# A nanobody at the surface of Immunity protein 8

The starting design was a 123-residue nanobody that sat against Immunity protein 8 from Paenibacillaceae mainly through two loops, CDR2 and CDR3.

Target sequence: MLIHKKEDYILIKPSLKFLGVAFPPDSDDDFWVVLSAEIGEEGSKGVDVFYFNLTTPKRLMYVLQNQKAVFKRGLIIVDKYDYETAKKIIQDIILECKGETWHEVRSNIMKYCMSEYGD

Starting design: EVQLVESGGGLVQPGGSLRLSCAASGFNISNNYIIGWVRRAPGKGEELVAYILPEFLQTWYADSVKGRFTISADISKNTAYLQMNSLRVEDTAVYYCARAPAYGLYRLKFDYWGQGTLVTVSS

The predicted pose of the binder on its target:
């Protein structure tokens, strides 16, 4: 009778390779920026690009004066702009997005954000 | 088909005002896009003047136009505007409306451009 080990089941771990923003905001507490995240398999060179939204309560209040509601996947609300804080938040989110294949990992990440190629 | 059609250019004296319009078709300006105004003067390169992320009302202005120009959008008309006040001779250029995905990698990369509208500021 063969005994099967649980270790035969290996999960792909996503890693944040780069996080960029086209223009940093000119206000620390009143902005809405899109963050472009290059995420790939830990230990591999390839990446897919994902997008997160970063905003503040002050900007949300301003937007809500012109809209009845905000509905956005990948919305991160912070009290002020801090690139290193945003980077850490995204790293922590994607650590929970392991999977058996890169397709599964990507699908888990997409629960929190938009992909460059959509889905 | 994606199209951007500019209008509102013309001849104006220094200190005057003009309002440029950019009518978009083939996409919704509020659906993950940035609309920008880029100008090109004779003997000069392209200058990004302003952009708007219409979905969230986020704007940006070049230092050369801050306080004088205002970019805006009317989502119901699928149109962006550039209000140009206190115009100077140095603002003389062809002004192009352009589109970029809001979800660009590291910088704005405009993928569709209008035909341009000429703004001439002279006495």
């Amino acid at each position: 009778m063969l005994i099967h080990k649980k270790e035969d089941y290996i999960l792909i771990k996503p890693s944040l390779k780069f996080l960029g923003v086209a223009f940093p905001p000119d206000s620390d507490d009143d902005f809405w920026v899109v963050l472009s995240a290059e995420i790939g398999e830990e230990g591999s060179k390839g990446v897919d690009v994902f997008y997160f939204n970063l905003t503040t309560p002050k900007r949300l209040m301003y937007v809500l004066q012109n809209q009845k509601a905000v509905f956005k996947r990948g919305l991160i609300i912070v009290d002020k702009y801090d690139y290193e804080t945003a980077k850490k938040i995204i790293q922590d989110i994607i650590l929970e997005c392991k999977g058996e294949t890169w397709h599964e990992v990507r699908s888990n990440i997409m629960k929190y954000c938009m992909s460059e190629y959509g889905d | 088909e994606v199209q951007l059609v500019e209008s509102g250019g013309g001849l104006v004296q220094p200190g005057g005002s003009l309002r440029l319009s950019c009518a978009a078709s083939g996409f919704n300006i509020s659906n993950n896009y940035i609309i920008g105004w880029v100008r090109r003067a004779p003997g000069k390169g392209e200058e990004l003047v302003a952009y708007i992320l219409p979905e969230f009302l986020q704007t940006w202005y070049a230092d050369s136009v801050k306080g004088r120009f205002t970019i805006s959008a009317d989502i119901s008309k699928n149109t962006a505007y550039l209000q140009m006040n206190s115009l100077r001779v140095e603002d003389t250029a062809v002004y192009y409306c352009a589109r970029a995905p809001a979800y660009g990698l590291y910088r704005l990369k405009f993928d569709y451009w209008g035909q341009g509208t000429l703004v001439t500021v002279s006495s």

In CDR2, Phe56 lay against target Trp32 and Lys72, while Leu57 met a target helix at Tyr62 and Asn66. CDR3 reached the target's strands at Phe18, Ser36 and Tyr51, and the binder's own Tyr51 and Leu108 touched target Phe23. Numbering is sequential along each chain, and residues are the binder's unless assigned to the target.

All structures and binding effects described here were computed, not measured.

## The target's strands

The first mutation, Tyr106Phe, removed the hydroxyl from a ring resting on target Phe18. With it in place, predicted binding was about the same as for the start, which remained the working design, the best so far and the parent of the next mutant. The phenylalanine touched target Phe18, Gly20 and Ser36, and the hydroxyl seemed dispensable.

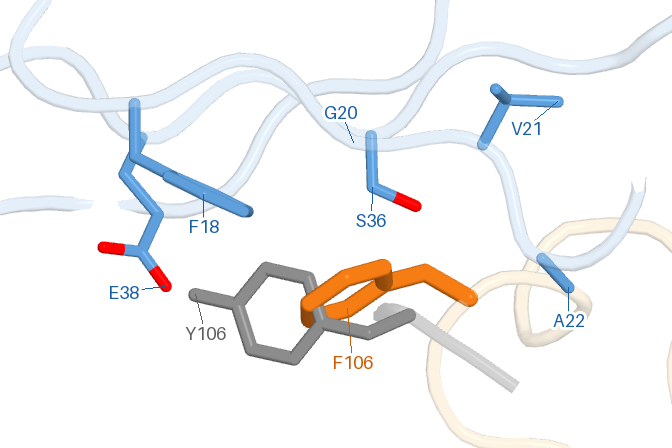
Tyr106Phe, with the old side chain gray, the new one orange and target residues, including Phe18, Gly20 and Ser36, blue. Each close-up shows one of several predicted models, with close polar atoms joined by dashes; the text counts only contacts that most of the models share.

Leu53Trp enlarged a CDR2 residue that only grazed target Trp32. Introduced into the binder, it improved the predicted affinity and was carried forward. The tryptophan lay across target Trp32, Val33 and Val34, suggesting that its broad ring covered strand surface that leucine had left exposed.

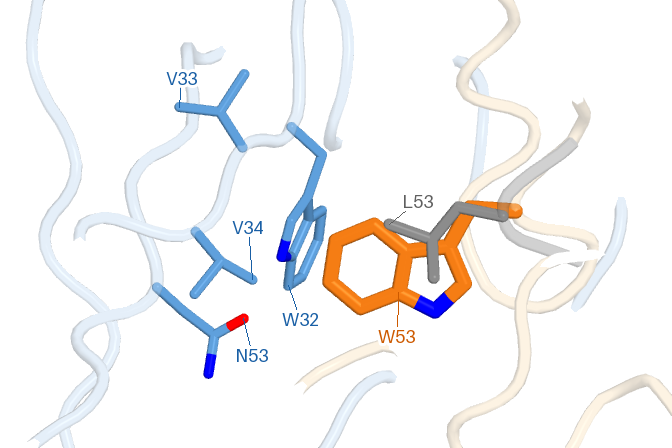
Leu53Trp beside target Trp32, Val33 and Val34.

Gln58Leu replaced a CDR2 glutamine that touched target Phe31 and Trp32 and hydrogen-bonded to the target's Trp32 backbone and Arg59. The mutant came out as likely to bind far more loosely than the working design and was dropped. It could not be placed reliably on the target, but leucine's inability to form side-chain hydrogen bonds was a plausible cause.

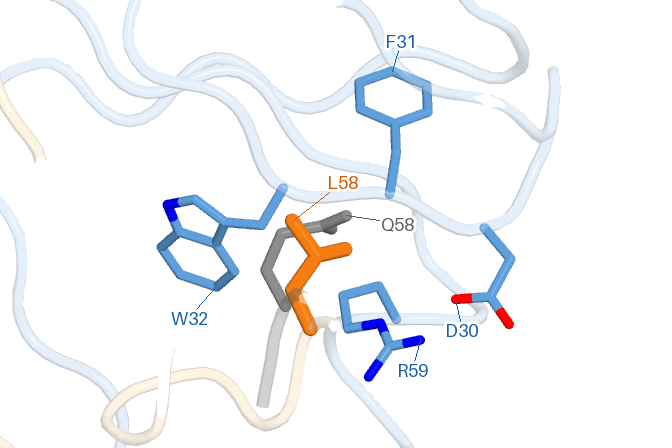
Gln58Leu with target Phe31, Trp32 and Arg59.

Phe56Asp and Gly104Val came together. Phe56 had touched target Trp32, Val63 and Lys72, with a backbone hydrogen bond to target Arg59, and the Gly104 backbone in CDR3 had bonded to target Tyr51. In our computational screen, the pair was predicted to weaken binding greatly and was discarded. No dependable bound structure emerged. A charge in a hydrophobic site or crowding at the glycine could have been responsible.

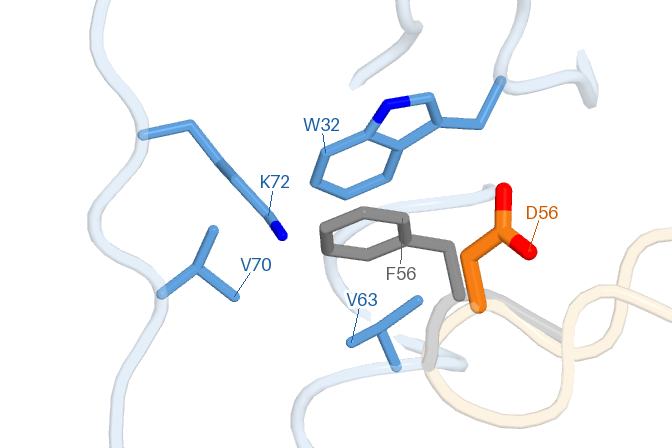
Phe56Asp with target Trp32, Val63 and Lys72.

## CDR2 and the surfaces around it

Leu57Phe altered the residue that lay on target Tyr62 and Asn66 and bonded through its backbone to target Arg59. Our model estimated that it boosted binding, and it joined the working design. The ring kept both packing partners and added target Val63, probably covering the helix face more fully, although the backbone bond was absent.

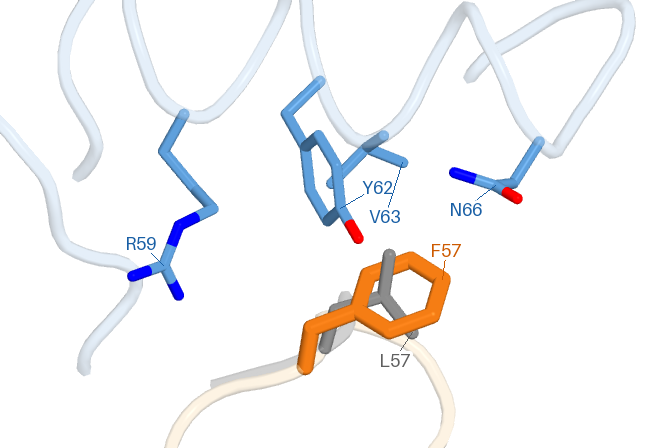
Leu57Phe beside target Arg59, Tyr62, Val63 and Asn66.

Trp53Leu then took back the ring spanning target Trp32, Val33 and Val34. With leucine restored, predicted binding was about the same, and the working design kept Trp53. Leucine merely brushed target Trp32 and Val34, but backbone bonds appeared from Phe57 to target Arg59 and from Tyr103 to target Tyr51. These may have compensated, so tryptophan's advantage seemed to depend on its surroundings.

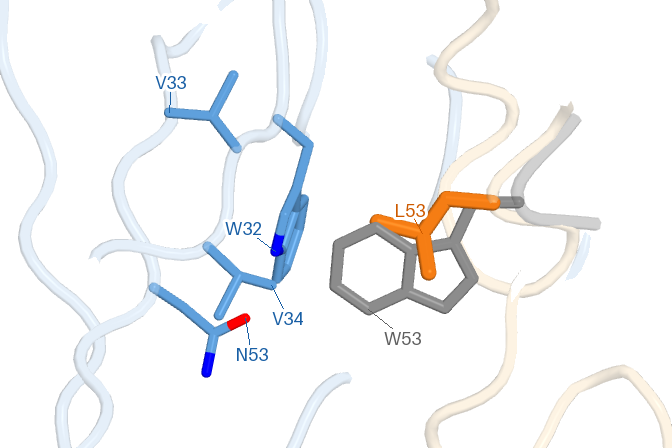
Trp53Leu beside target Trp32, Val33 and Val34.

Phe56Ile put a branched aliphatic side chain where the ring had met target Trp32, Val63 and Lys72. The mutation compromised the modelled affinity and was not kept. Isoleucine still touched target Trp32 and Val63 but not Lys72, and Gln58 lost its bond to target Arg59. Hydrophobicity alone apparently could not replace the ring's reach.

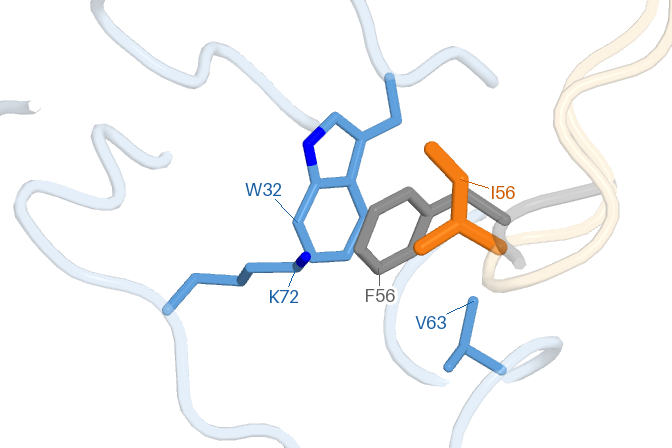
Phe56Ile with target Trp32, Val63 and Lys72.

Tyr51Leu changed a binder residue resting on Phe23 in a target loop. This mutant was expected to bind on par with the working design, which stayed as it was. Leucine held the same contact, suggesting that it did not require an aromatic ring.

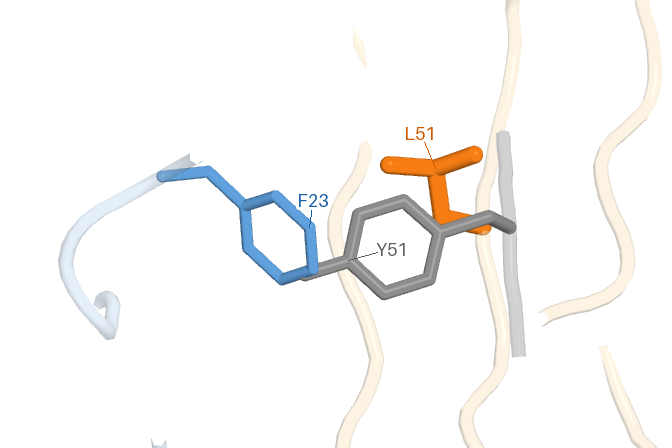
Binder Tyr51Leu beside target Phe23.

Phe57His and Gln58Ser jointly changed the ring on target Tyr62, Val63 and Asn66 and the amide linking target Trp32 and Arg59. The screen predicted weaker binding, and both were set aside. Histidine made a backbone bond to target Arg59 but packed only against target Tyr62, while serine kept the bond to target Trp32 and lost that to Arg59. Either smaller side chain could have accounted for the decline.

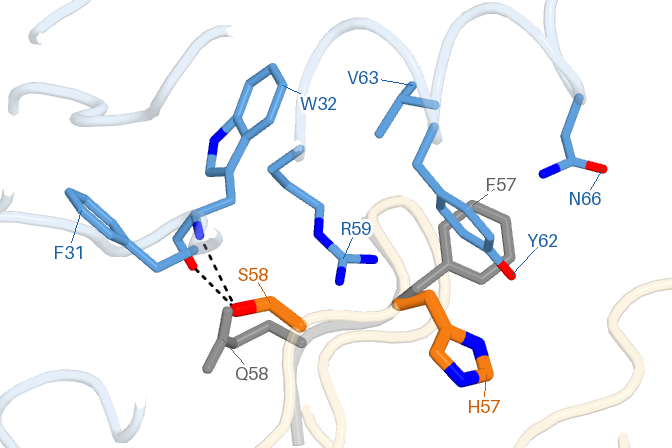
Phe57His and Gln58Ser with target Trp32, Arg59, Tyr62, Val63 and Asn66.

Gln58Met exchanged that same amide, bonded to target Trp32 and Arg59, for a largely nonpolar chain of similar length. Our model estimated that it diminished binding, so Gln58 stayed. Methionine rested against target Phe31, Trp32 and Arg59 without either hydrogen bond. Together with the leucine mutant, this pointed to a need for polar bonding here.

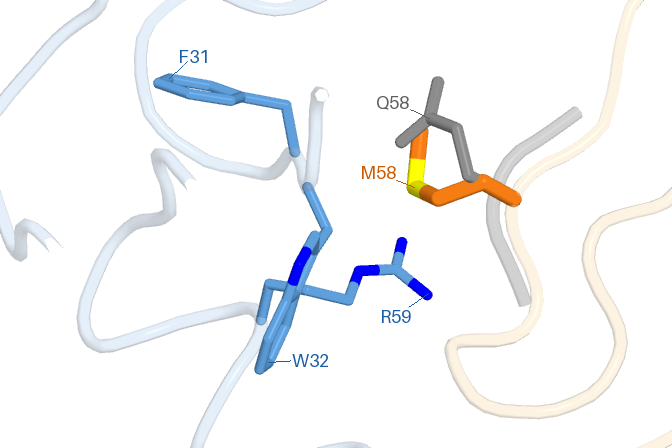
Gln58Met with target Phe31, Trp32 and Arg59.

## Loop positions outside the contact surface

Asn31Asp in CDR1 and Ala100Val in CDR3 changed residues with no persistent target contact. With both in place, predicted binding was stronger, and both entered the working design. Neither new residue made a lasting contact either. Elsewhere, the Phe57 and Tyr103 backbones gained hydrogen bonds and Leu105 met target Phe23, while some other CDR3 packing was lost. The loops may have settled differently, but direct contacts did not explain the gain, and neither mutation could be credited alone.

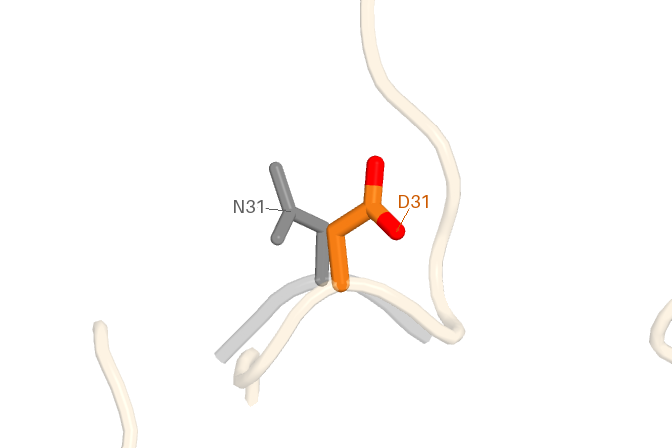
Asn31Asp, with no target residue near enough to draw.

## Aromatic contacts on the helix and strands

Phe57Val shrank the side chain covering target Tyr62, Val63 and Asn66. Introduced into the binder, it lowered the computed affinity and was dropped. Valine retained the backbone bond to target Arg59 but packed against target Tyr62 alone. The ranking of valine and leucine below phenylalanine suggested that coverage of the helix mattered.

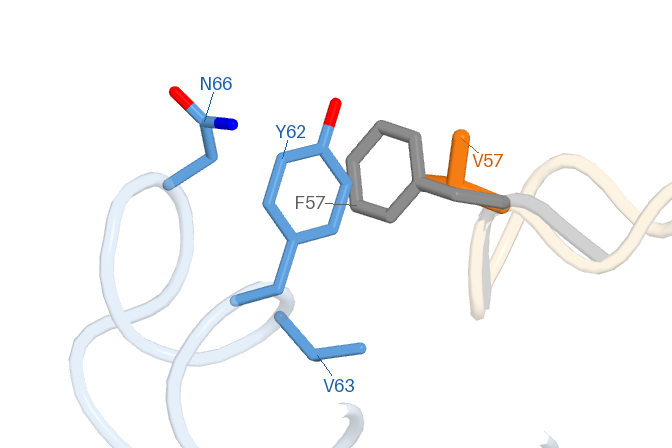
Phe57Val beside target Tyr62, Val63 and Asn66.

Trp53Val removed the ring from target Trp32, Val33 and Val34. The mutant was computed to be a looser binder, and Trp53 stayed. Valine had no stable hold on the target, and neighboring contacts went too, including Glu55 with target Gln67 and Phe56 with target Val63. Leucine had at least reached the strand, whereas valine was probably too short to support this patch.

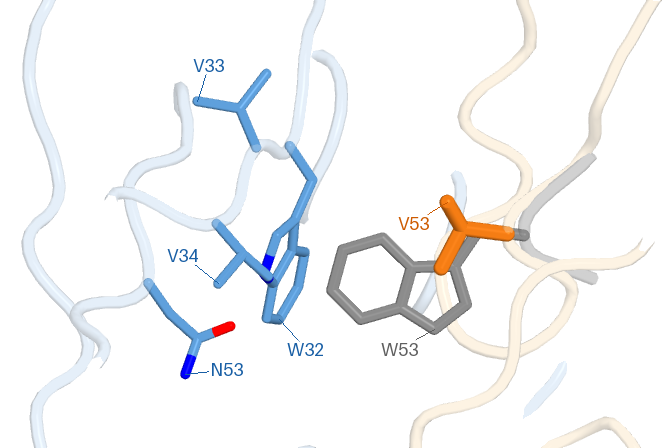
Trp53Val with target Trp32, Val33 and Val34.

Tyr106Phe came up again, with the tyrosine now lying on target Ser36. In the screen, it was predicted to leave binding essentially unchanged and was not adopted. Phenylalanine spread over target Phe18, Gly20, Val21, Ala22 and Ser36, while Arg107 lost a salt bridge to target Glu116. The extra packing may have been offset by that loss, or simply worth little.

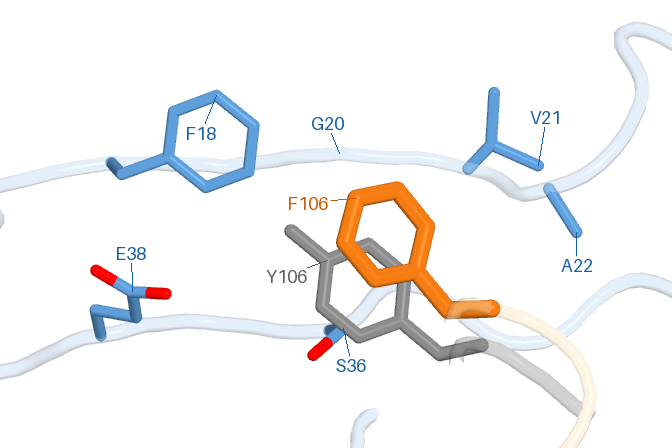
Tyr106Phe among target Phe18, Gly20, Val21, Ala22 and Ser36.

## Around target Lys72 and Tyr51

Phe56Trp enlarged the ring on target Trp32, Val63 and Lys72, and Lys109Phe accompanied it at a CDR3 position without regular target contact. Our model estimated that the pair reduced binding, and neither was kept. Tryptophan added target Val70, while Phe109 found no steady partner. Hydrogen bonds from Asn32 to target Lys72 and from the Glu55 backbone to target Gln67 disappeared. The larger ring may have displaced its neighbors, though an effect of Phe109 could not be excluded.

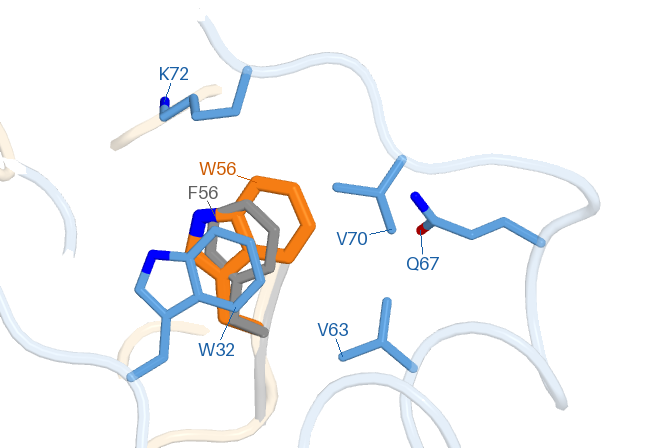
Phe56Trp with target Trp32, Val63, Gln67, Val70 and Lys72.

Glu55Phe and Phe56Met changed adjacent residues, one bonded through its backbone to target Gln67, the other lying on target Trp32, Val63 and Lys72. With both in place, predicted binding was far weaker, and the pair was discarded. Phe55 kept the bond and leaned on target Gln67, but target Lys72 lost both its packing with position 56 and its bond to Asn32. Removing a negative charge near that lysine may also have hurt, although the two mutations were not separated.

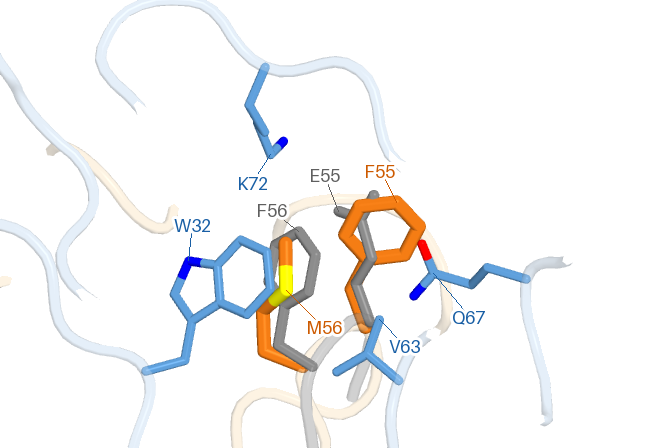
Glu55Phe and Phe56Met with target Trp32, Val63, Gln67 and Lys72.

Tyr103His altered a CDR3 ring that touched target Val34, Tyr51 and Met114 and hydrogen-bonded to target Asn53. The predicted affinity was conserved, and the working design kept tyrosine. Histidine retained only the packing and backbone bond with target Tyr51, which suggested that the other contacts contributed little.

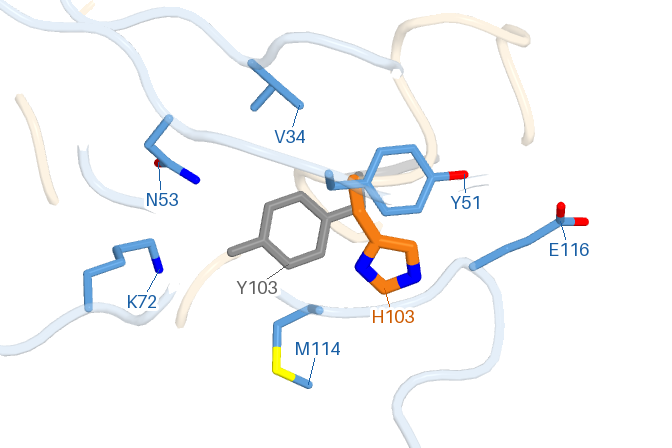
Tyr103His with target Val34, Tyr51, Asn53 and Met114.

## The whole interface

The best-ranked design carried Asn31Asp, Leu53Trp, Leu57Phe and Ala100Val. It was predicted to bind far better than the start, with moderate confidence in the modelled interface.

Final design: EVQLVESGGGLVQPGGSLRLSCAASGFNISDNYIIGWVRRAPGKGEELVAYIWPEFFQTWYADSVKGRFTISADISKNTAYLQMNSLRVEDTAVYYCARVPAYGLYRLKFDYWGQGTLVTVSS

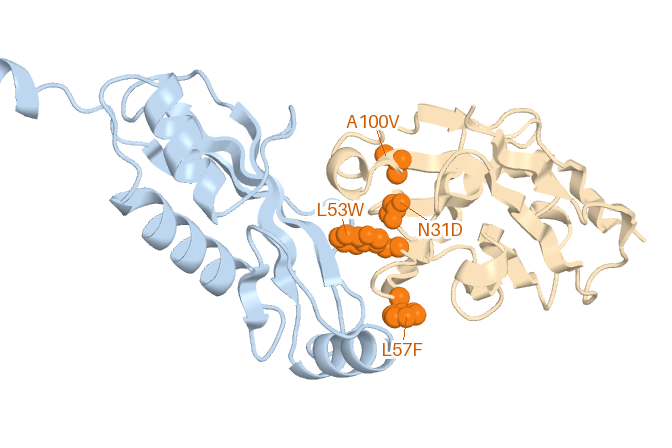
The final complex, with the target pale blue, the binder pale orange and side chains that differ from the start as orange spheres.

The predictions favored an interface carried by CDR2: phenylalanine at 56 against target Trp32, Val63 and Lys72, phenylalanine at 57 across the helix, and glutamine at 58 bonding to the target's Trp32 backbone and Arg59. Position 53 suited a large hydrophobic residue, with tryptophan matching or beating leucine, and Asp31 and Val100 were favored as a pair. Binder positions 51, 103 and 106 tolerated the replacements tried. The changes to avoid, by these predictions, were valine at 53 or 57, a nonpolar side chain at 58, loss of the ring at 56, and combinations that stripped contacts from target Lys72.